The target is a Cucurbitaceae protein, PHLOEM PROTEIN 2-LIKE A9-like, or possibly one domain of it: MVGFFYSSPHFNGNPKAIEKAKNQKVIIYPKGFTITWGNDKRYWRFPRQSRNLKESSAAAELLQVSWLEVTCWTDNVEIGKSYKVGFNVSMTAAAFGWKGCEVYIMAKIGKAGKFVYKKMCLDGKASDGQTKFNMPEDNLIITVKPPSTSPGDNRLYFGMYEVWSGKWKGGLKIHHAFVEKVGN

The starting design is a 64-residue minibinder: MRRVAIALEPGSPFEVTERDGEEYAFFEVDGVEVDAPLSEAIRKAEQLAQQHGLELRIIEFDED

Modelled complex:
């Protein structure tokens, strides 16, 4: 009952905010992200809403947080295949708090799967509000294997995490997430 | 090595430290301070989350 006094503080993405591009690439737009405390306008901002769930010009903008958690999932993967996952982002002129701060990109197959991960530091990236780049730069590759304990759960989950440092950070725009089949 | 992060309020994770091979968590909610072994701190956080209508967030994974 107490929770009915508040809107959920978390932004829960619409799974239909997804586009299957050519070359077996899946694009997940910001309206499809799950963002911890993403409905709190002190911390996150979305551009003015349009009716188009797949509008690529809309970014999820991090104003400031100490707990950075943005997650996505897709069922559009095949057992035995490998995928590159990540986020396309830019840093704004207001970027701060990233020095000495490692951001993890983590992925797993199934809810009970183990994470694979890459980490990177955003300090030193162009913060001109215009230069887009992918996280992680070193490509995070995950191979879809059957879960060891739960057959049939082959959903790919992945996300961007910085939840350990306690540091306030912001000035990040997230334009889309991607899942791209690699190799043959 | 297991990495654990915990938060009960928006924007404020628990401080998790290690003392003599045991993990401890420190946090404060509504003036109540907790500084306790991790399992006890999680139980207290669950109680406080229920009492205040908050959502407890926990991220764990094994880092190589």
């Amino acid at each position: 009952m107490v929770g009915f006094f508040y809107s959920s503080p978390h932004f829960n993405g619409n799974p239909k905010a997804i586009e299957k591009a050519k070359n077996q690439k899946v694009i997940i737009y910001p309206k499809g992200f799950t963002i911890t405390w993403g409905n709190d306008k002190r911390y996150w901002r979305f551009p003015r809403q349009s009716r188009n769930l797949k509008e690529s010009s809309a970014a999820a903008e991090l104003l400031q947080v100490s707990w950075l958690e943005v997650t996505c999932w897709t069922d559009n993967v095949e057992i035995g295949k490998s995928y590159k996952v990540g986020f396309n982002v830019s840093m704004t002129a207001a970027a701060f708090g990233w020095k000495g701060c490692e951001v993890y990109i983590m992925a797993k197959i199934g809810k009970a799967g183990k994470f694979v991960y890459k980490k990177m530091c955003l300090d030193g990236k162009a913060s001109d509000g215009q230069t887009k780049f992918n996280m992680p730069e070193d490509n995070l590759i995950i191979t879809v294997k059957p879960p060891s304990t739960s057959p049939g759960d082959n959903r790919l989950y992945f996300g961007m995490y910085e939840v350990w440092s306690g540091k306030w950070k912001g000035g990040l725009k997230i334009h889309h997430a991607f899942v791209e089949k690699v190799g043959n | 090595m297991r990495r654990v992060a915990i938060a009960l309020e928006p924007g404020s994770p628990f401080e998790v430290t290690e003392r003599d091979g045991e993990e401890y968590a420190f946090f404060e909610v509504d003036g109540v301070e907790v500084d306790a072994p991790l399992s006890e701190a999680i139980r207290k956080a669950e109680q406080l989350a229920q009492q205040h209508g908050l959502e407890l967030r926990i991220i764990e994974f094994d880092e190589d």

The site on the target is rich in aromatic side chains. Its loops supply Trp37, Tyr43, Trp67, Phe115 and Trp164, and its strands add Tyr104, Tyr117 and Tyr161, along with the charged Glu69 and Lys119. The binder meets this surface with its first strand, the loop that follows, and its fifth strand with the flanking residues.

Each trial mutates the best design so far, called the parent, and is compared with it. All structures and binding effects are computational predictions, with no experimental measurement behind them.

## Trial 1

Ala5Met + Ser12Asn + Arg57Ile has a negative predicted outlook for binding. In the binder's fifth strand, Arg57 hydrogen-bonds to the target's Thr36, lies against Trp37 and Trp67, and forms a salt bridge with Glu69. Isoleucine keeps none of these. The loop's backbone hydrogen bonds to target Ser66 also disappear and the binder shifts, although Met5 retains the alanine's partners. Any of the mutations could contribute, and the parent is kept.

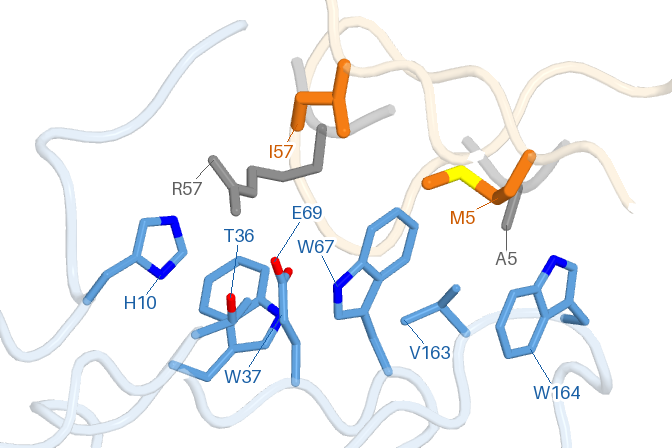
Ala5Met and Arg57Ile near target Thr36, Trp67, Glu69 and Trp164, with old side chains in gray, new ones in orange and target residues in blue. The close-ups each come from a single predicted structure, whose polar contacts are dashed; the description keeps to bonds found in a majority of the models.

## Trial 2

Phe61Met + Glu63Asp is expected to give a poorer binder than the parent. Phe61, in the fifth strand, nestles among the target's Tyr104, Met106, Phe115, Tyr117 and Trp164. Methionine, flexible and without a ring, misses Phe115. Asp63 gains a hydrogen bond to target Tyr117 but gives up the glutamate's salt bridge with Lys119. Either loss could matter, and both mutations are dropped.

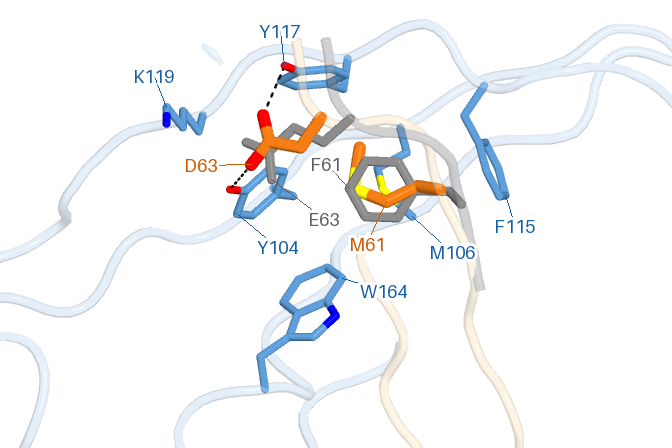
Phe61Met and Glu63Asp with target Tyr104, Phe115, Tyr117 and Lys119.

## Trial 3

Arg3Lys + Val4Ile, compared with the parent, is predicted to enhance affinity. In the first strand, Lys3 still rests on the target's Tyr104 and Trp164, though without the arginine's hydrogen bond to Tyr104. Position 4 only grazes Trp164 before and after. Farther along, binder Glu9 gains hydrogen bonds to target Trp37 and Ser66, while Gly11 and Ser12 lose theirs to Ser66. These exchanges do not clearly explain the gain. The double mutant becomes the parent.

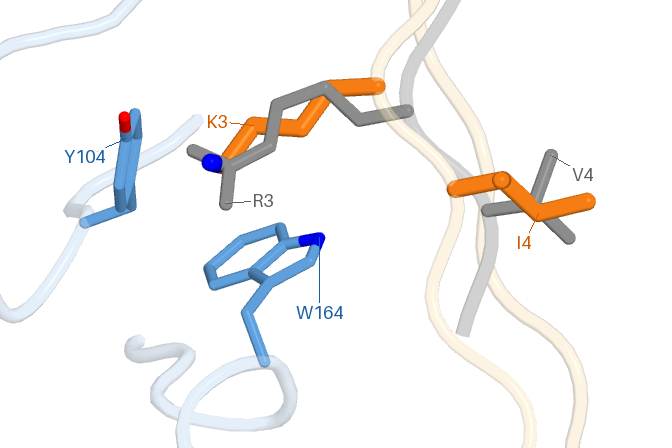
Arg3Lys and Val4Ile beside target Tyr104 and Trp164.

## Trial 4

For Ile6Ser + Glu9Asn, the computed binding outlook is negative. The shorter, uncharged Asn9 only brushes the target's Trp37, losing the glutamate's hydrogen bonds and its contact with Trp67, although the neighboring loop backbone now bonds to Ser66. Position 6 hardly meets the target, but serine is a weaker strand former than isoleucine and might loosen the binder's fold. The parent stays.

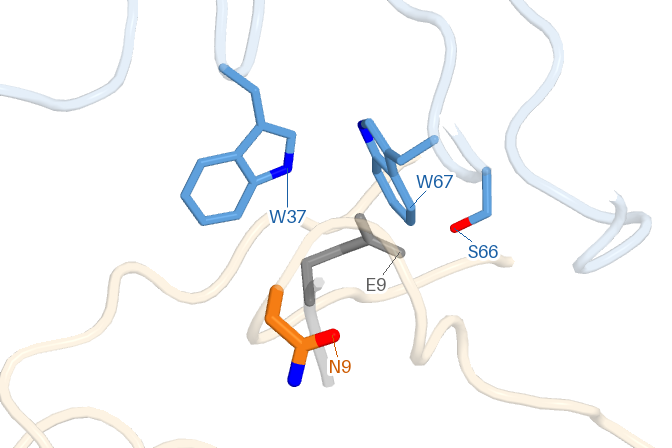
Glu9Asn with target Trp37, Ser66 and Trp67.

## Trial 5

Pro13Tyr is modelled as a poorer binder than the parent. The loop proline touches the target's Gly166, whereas tyrosine lies against Trp67 and Val163 and hydrogen-bonds to the Val163 backbone. Meanwhile, binder Glu9 loses its hold on target Ser66 and Trp67. In this setting the ring may cost its neighbors more than it adds, and it is not retained.

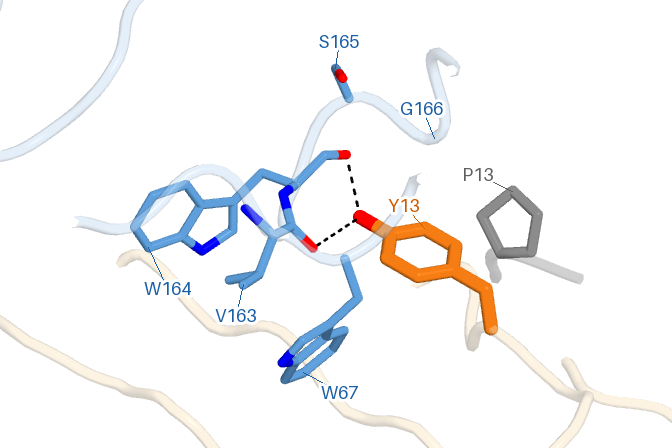
Pro13Tyr with target Trp67, Val163 and Gly166.

## Trial 6

Asp62Ser is predicted to preserve affinity. This fifth-strand position is peripheral: aspartate skims the target's Lys114, and serine skims Tyr117. Binder Glu9 loses its hydrogen bonds to the target while Pro10, Pro13 and Arg57 gain contacts, suggesting that the loop has several comparable arrangements. With no advantage, the mutation is set aside.

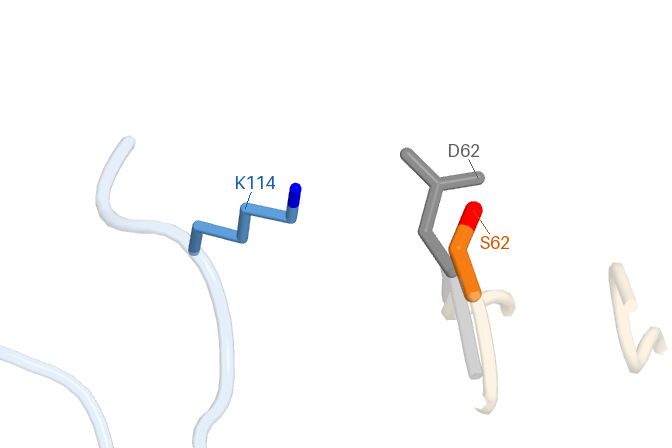
Asp62Ser near target Lys114.

## Trial 7

Ala7Gln + Arg57Leu has a neutral predicted outlook. Leu57 covers the target's Trp37 and Trp67 but cannot make the arginine's bonds to Thr36 and Glu69. From the first strand, Gln7 keeps the alanine's contact with Trp67 and hydrogen-bonds to Trp37 and Ser66, which binder Glu9 releases. The gains may offset the losses, so the arginine is replaceable in at least this combination. The parent is unchanged.

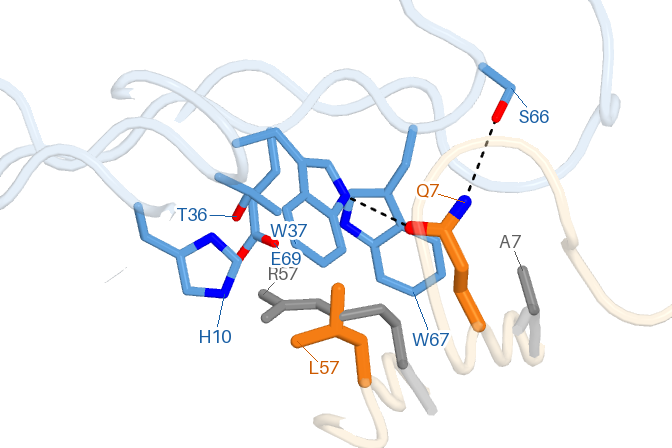
Ala7Gln and Arg57Leu with target Trp37, Ser66, Trp67 and Glu69.

## Trial 8

Pro10Trp + Ile58Val is expected to bind less well than the parent. Despite its size, the loop tryptophan finds only the proline's existing partner, target Trp37, and binder Glu9 loses its hydrogen bonds. Val58 gives up a marginal contact with target Trp67. Proline restricts backbone rotation, so its removal may unsettle the loop, though the two mutations are not separated. Neither is kept.

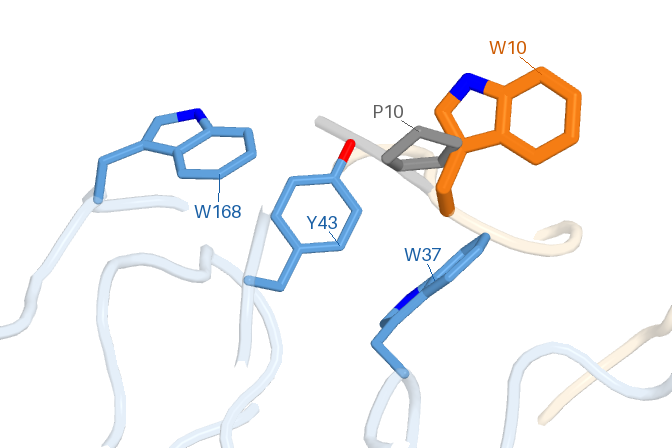
Pro10Trp with target Trp37, Tyr43 and Trp168.

## Trial 9

Ala5Phe + Pro10Thr + Ile59Lys is predicted to reduce affinity sharply. No reliable bound arrangement emerges, so the new contacts cannot be read. In the parent, Ala5 and Ile59 sit on the target's Trp67 and Val163, with Ile59 also reaching Glu69 and Tyr161. Phenylalanine may crowd this largely nonpolar patch, lysine may bury a charge there, and threonine removes the loop proline. All three are discarded.

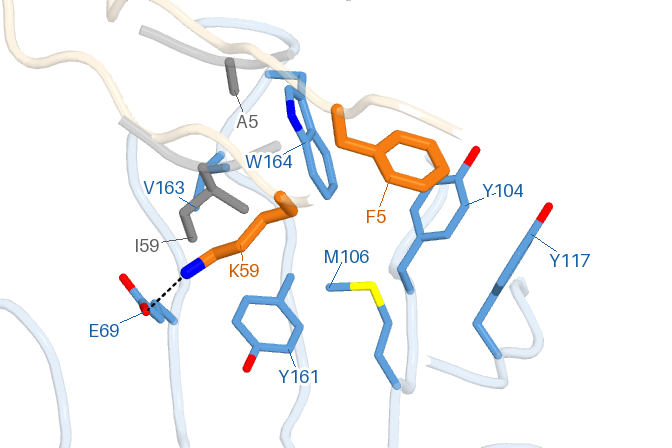
Ala5Phe and Ile59Lys with target Glu69, Tyr161, Val163 and Trp164.

## Trial 10

For Glu55Asp, the predicted outlook is positive. Just before the fifth strand, the shorter acid keeps its hydrogen bond to the target's His10 but, in this model, gives up the glutamate's packing against His10 and Trp37. Binder Arg57 now meets Trp37 and Pro10 meets Tyr43, while Glu9 loses its bonds. Aspartate may hold the histidine with less flexibility to sacrifice, leaving room for its neighbors. This design becomes the parent.

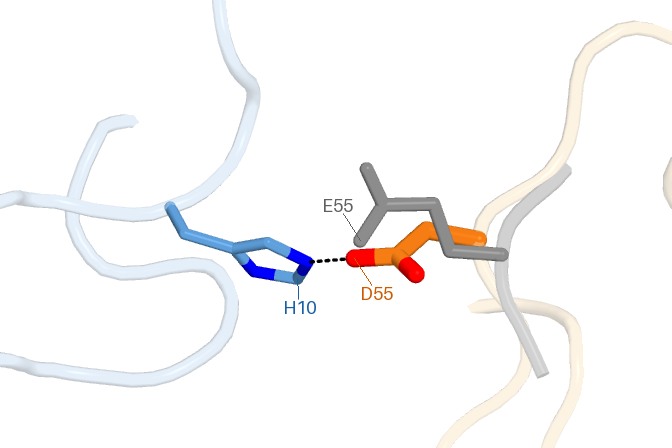
Glu55Asp beside target His10, with the old binder laid onto the new pose.

## Trial 11

Pro13Tyr + Glu60Val is modelled as a much poorer binder than the parent. Tyr13 settles on the target's Trp67, which the proline only grazes, and position 60 stays at the fringe of Phe115. Elsewhere, binder Pro10 parts from target Tyr43, Arg57 from Trp37, and Ile59 from Glu69. The disturbance appears to spread across the interface, and the pair is rejected.

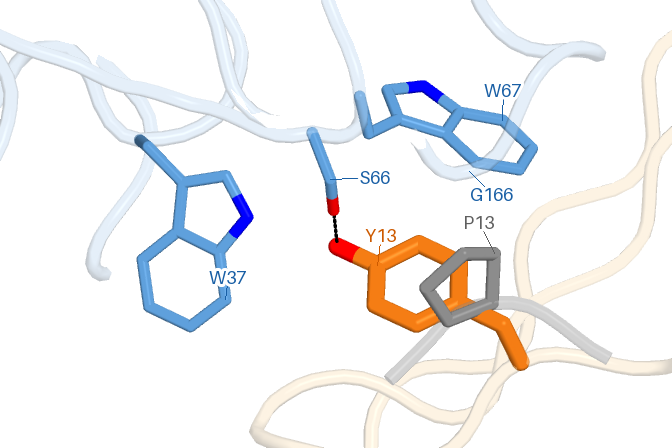
Pro13Tyr with target Trp37, Ser66, Trp67 and Gly166.

## Trial 12

Pro13Tyr + Val29Phe + Glu46Lys is predicted to strengthen binding. Here Tyr13 lies against the target's Ser165 and Gly166, rather than on Trp67 as in trials 5 and 11. Binder Arg57 loses its hydrogen bond to target Thr36. Position 29, in the third strand, and position 46, in the helix, make no lasting target contact before or after. They may act through the binder's fold or charge, but no single mutation can be credited. All three pass into the new parent.

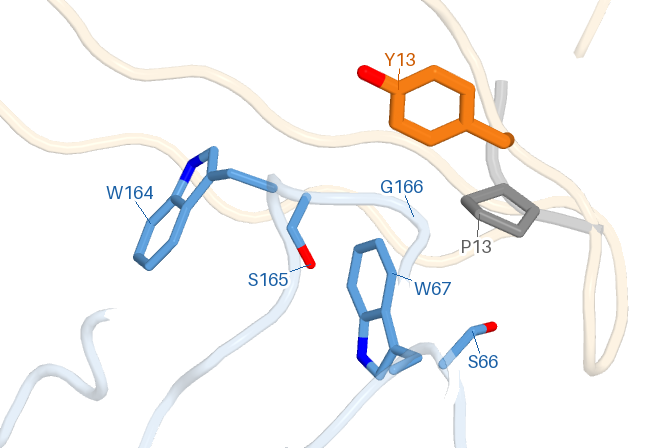
Pro13Tyr with target Trp67, Ser165 and Gly166.

## Trial 13

Tyr13Glu + Arg57Ala + Glu60Lys has a strongly negative computed outlook. Ala57 retains only the target's Trp67, abandoning Thr36, Trp37 and the Glu69 salt bridge. Glu13 leaves Ser165 and Gly166 to touch Trp67 and hydrogen-bond to Ser66, while Lys60 remains peripheral. Unlike leucine in trial 7, alanine is probably too small to span both tryptophans, though the other mutations may share the cost. The parent stands.

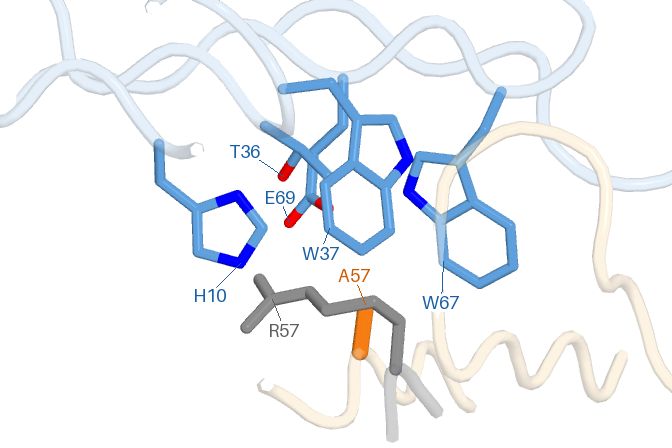
Arg57Ala with target Thr36, Trp37, Trp67 and Glu69.

## Trial 14

Glu60Val is expected to bind on a par with the parent. Valine loses the glutamate's faint contact with the target's Phe115, and neighboring binder Ile59 slips off target Tyr161. Position 60 thus seems tolerant, suggesting that the large drop in trial 11 involves Tyr13 or the combination. Glutamate is retained.

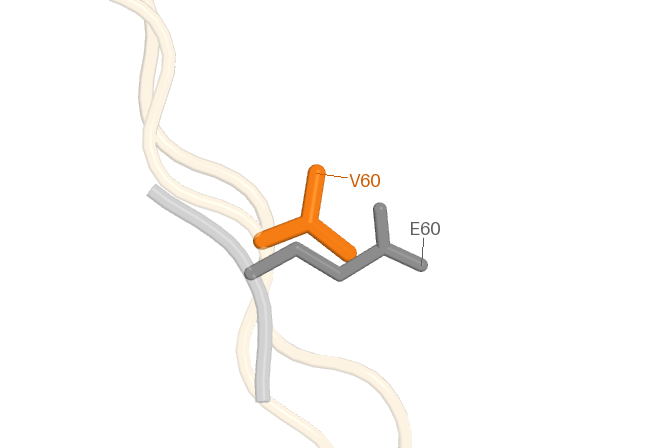
Glu60Val, with no target residue close enough to be drawn.

## Trial 15

Glu63Asp is predicted to reduce affinity. Aspartate keeps the contacts with the target's Tyr104 and Tyr117 and adds a hydrogen bond to Tyr117, but the salt bridge with Lys119 disappears, as in trial 2. With the mutation now isolated, the likely explanation is reach: aspartate has the same charge but is one methylene shorter. The parent keeps Glu63.

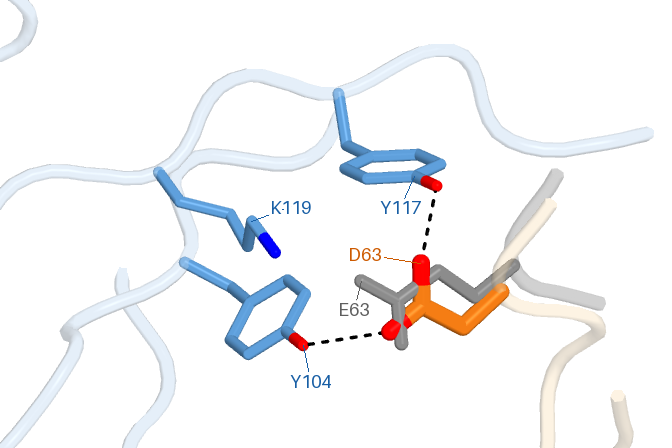
Glu63Asp with target Tyr104, Tyr117 and Lys119.

## Trial 16

For Pro10Glu, the predicted outlook is negative. Glutamate keeps the proline's partners, target Trp37 and Tyr43, extends to Val65, Ser66 and Trp168, and hydrogen-bonds to Ser66 and the Trp67 backbone. Binder Tyr13, however, loses target Ser165. Desolvating a charge among aromatic rings and freeing the loop backbone may outweigh the added contacts. Proline stays.

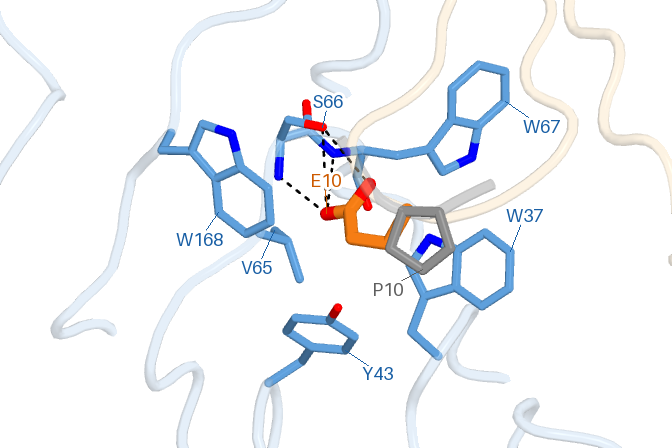
Pro10Glu with target Trp37, Tyr43, Ser66, Trp67 and Trp168.

## The final design

The best design overall comes from trial 12 and carries Arg3Lys + Val4Ile + Pro13Tyr + Val29Phe + Glu46Lys + Glu55Asp. It is predicted to bind far better than the starting design, with a confidently modelled interface.

Its sequence is: MRKIAIALEPGSYFEVTERDGEEYAFFEFDGVEVDAPLSEAIRKAKQLAQQHGLDLRIIEFDED

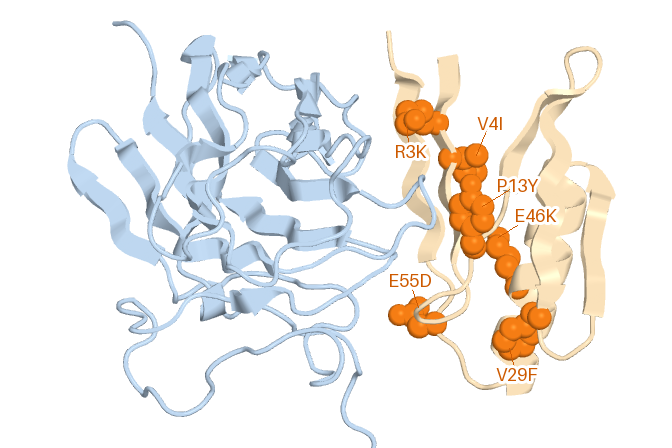
The whole final complex, with the target in pale blue, the binder in pale orange and side chains that differ from the start as orange spheres.

## What the target wants

The predictions favor a nonpolar center, with binder Ala5, Ala7 and Ile59 over the target's Trp67, Phe61 in the aromatic cluster around Met106, and Lys3 along Tyr104 and Trp164. None of these positions is varied alone, so their individual requirements remain uncertain.

Around this center, side-chain length matters. Binder position 63 favors glutamate, which reaches target Lys119, while position 55 favors the shorter aspartate beside His10. Position 57 appears to need a side chain that covers target Trp37 and Trp67. Arginine does so and also pairs with Glu69, and leucine serves when accompanied by Gln7.

In the binder's loop, the predictions favor proline at position 10, against target Trp37 and Tyr43. Tyr13 is favored only alongside Phe29 and Lys46, where it faces target Ser165 and Gly166. Positions 60 and 62 tolerate the single mutations tried.

The predictions argue against shortening Glu63, replacing Pro10, and combinations that strip back Arg57 without compensation or bring bulk and charge into the nonpolar center. Extra hydrogen bonds are no guarantee of higher predicted affinity when they come at the expense of a salt bridge or the shape of the loop.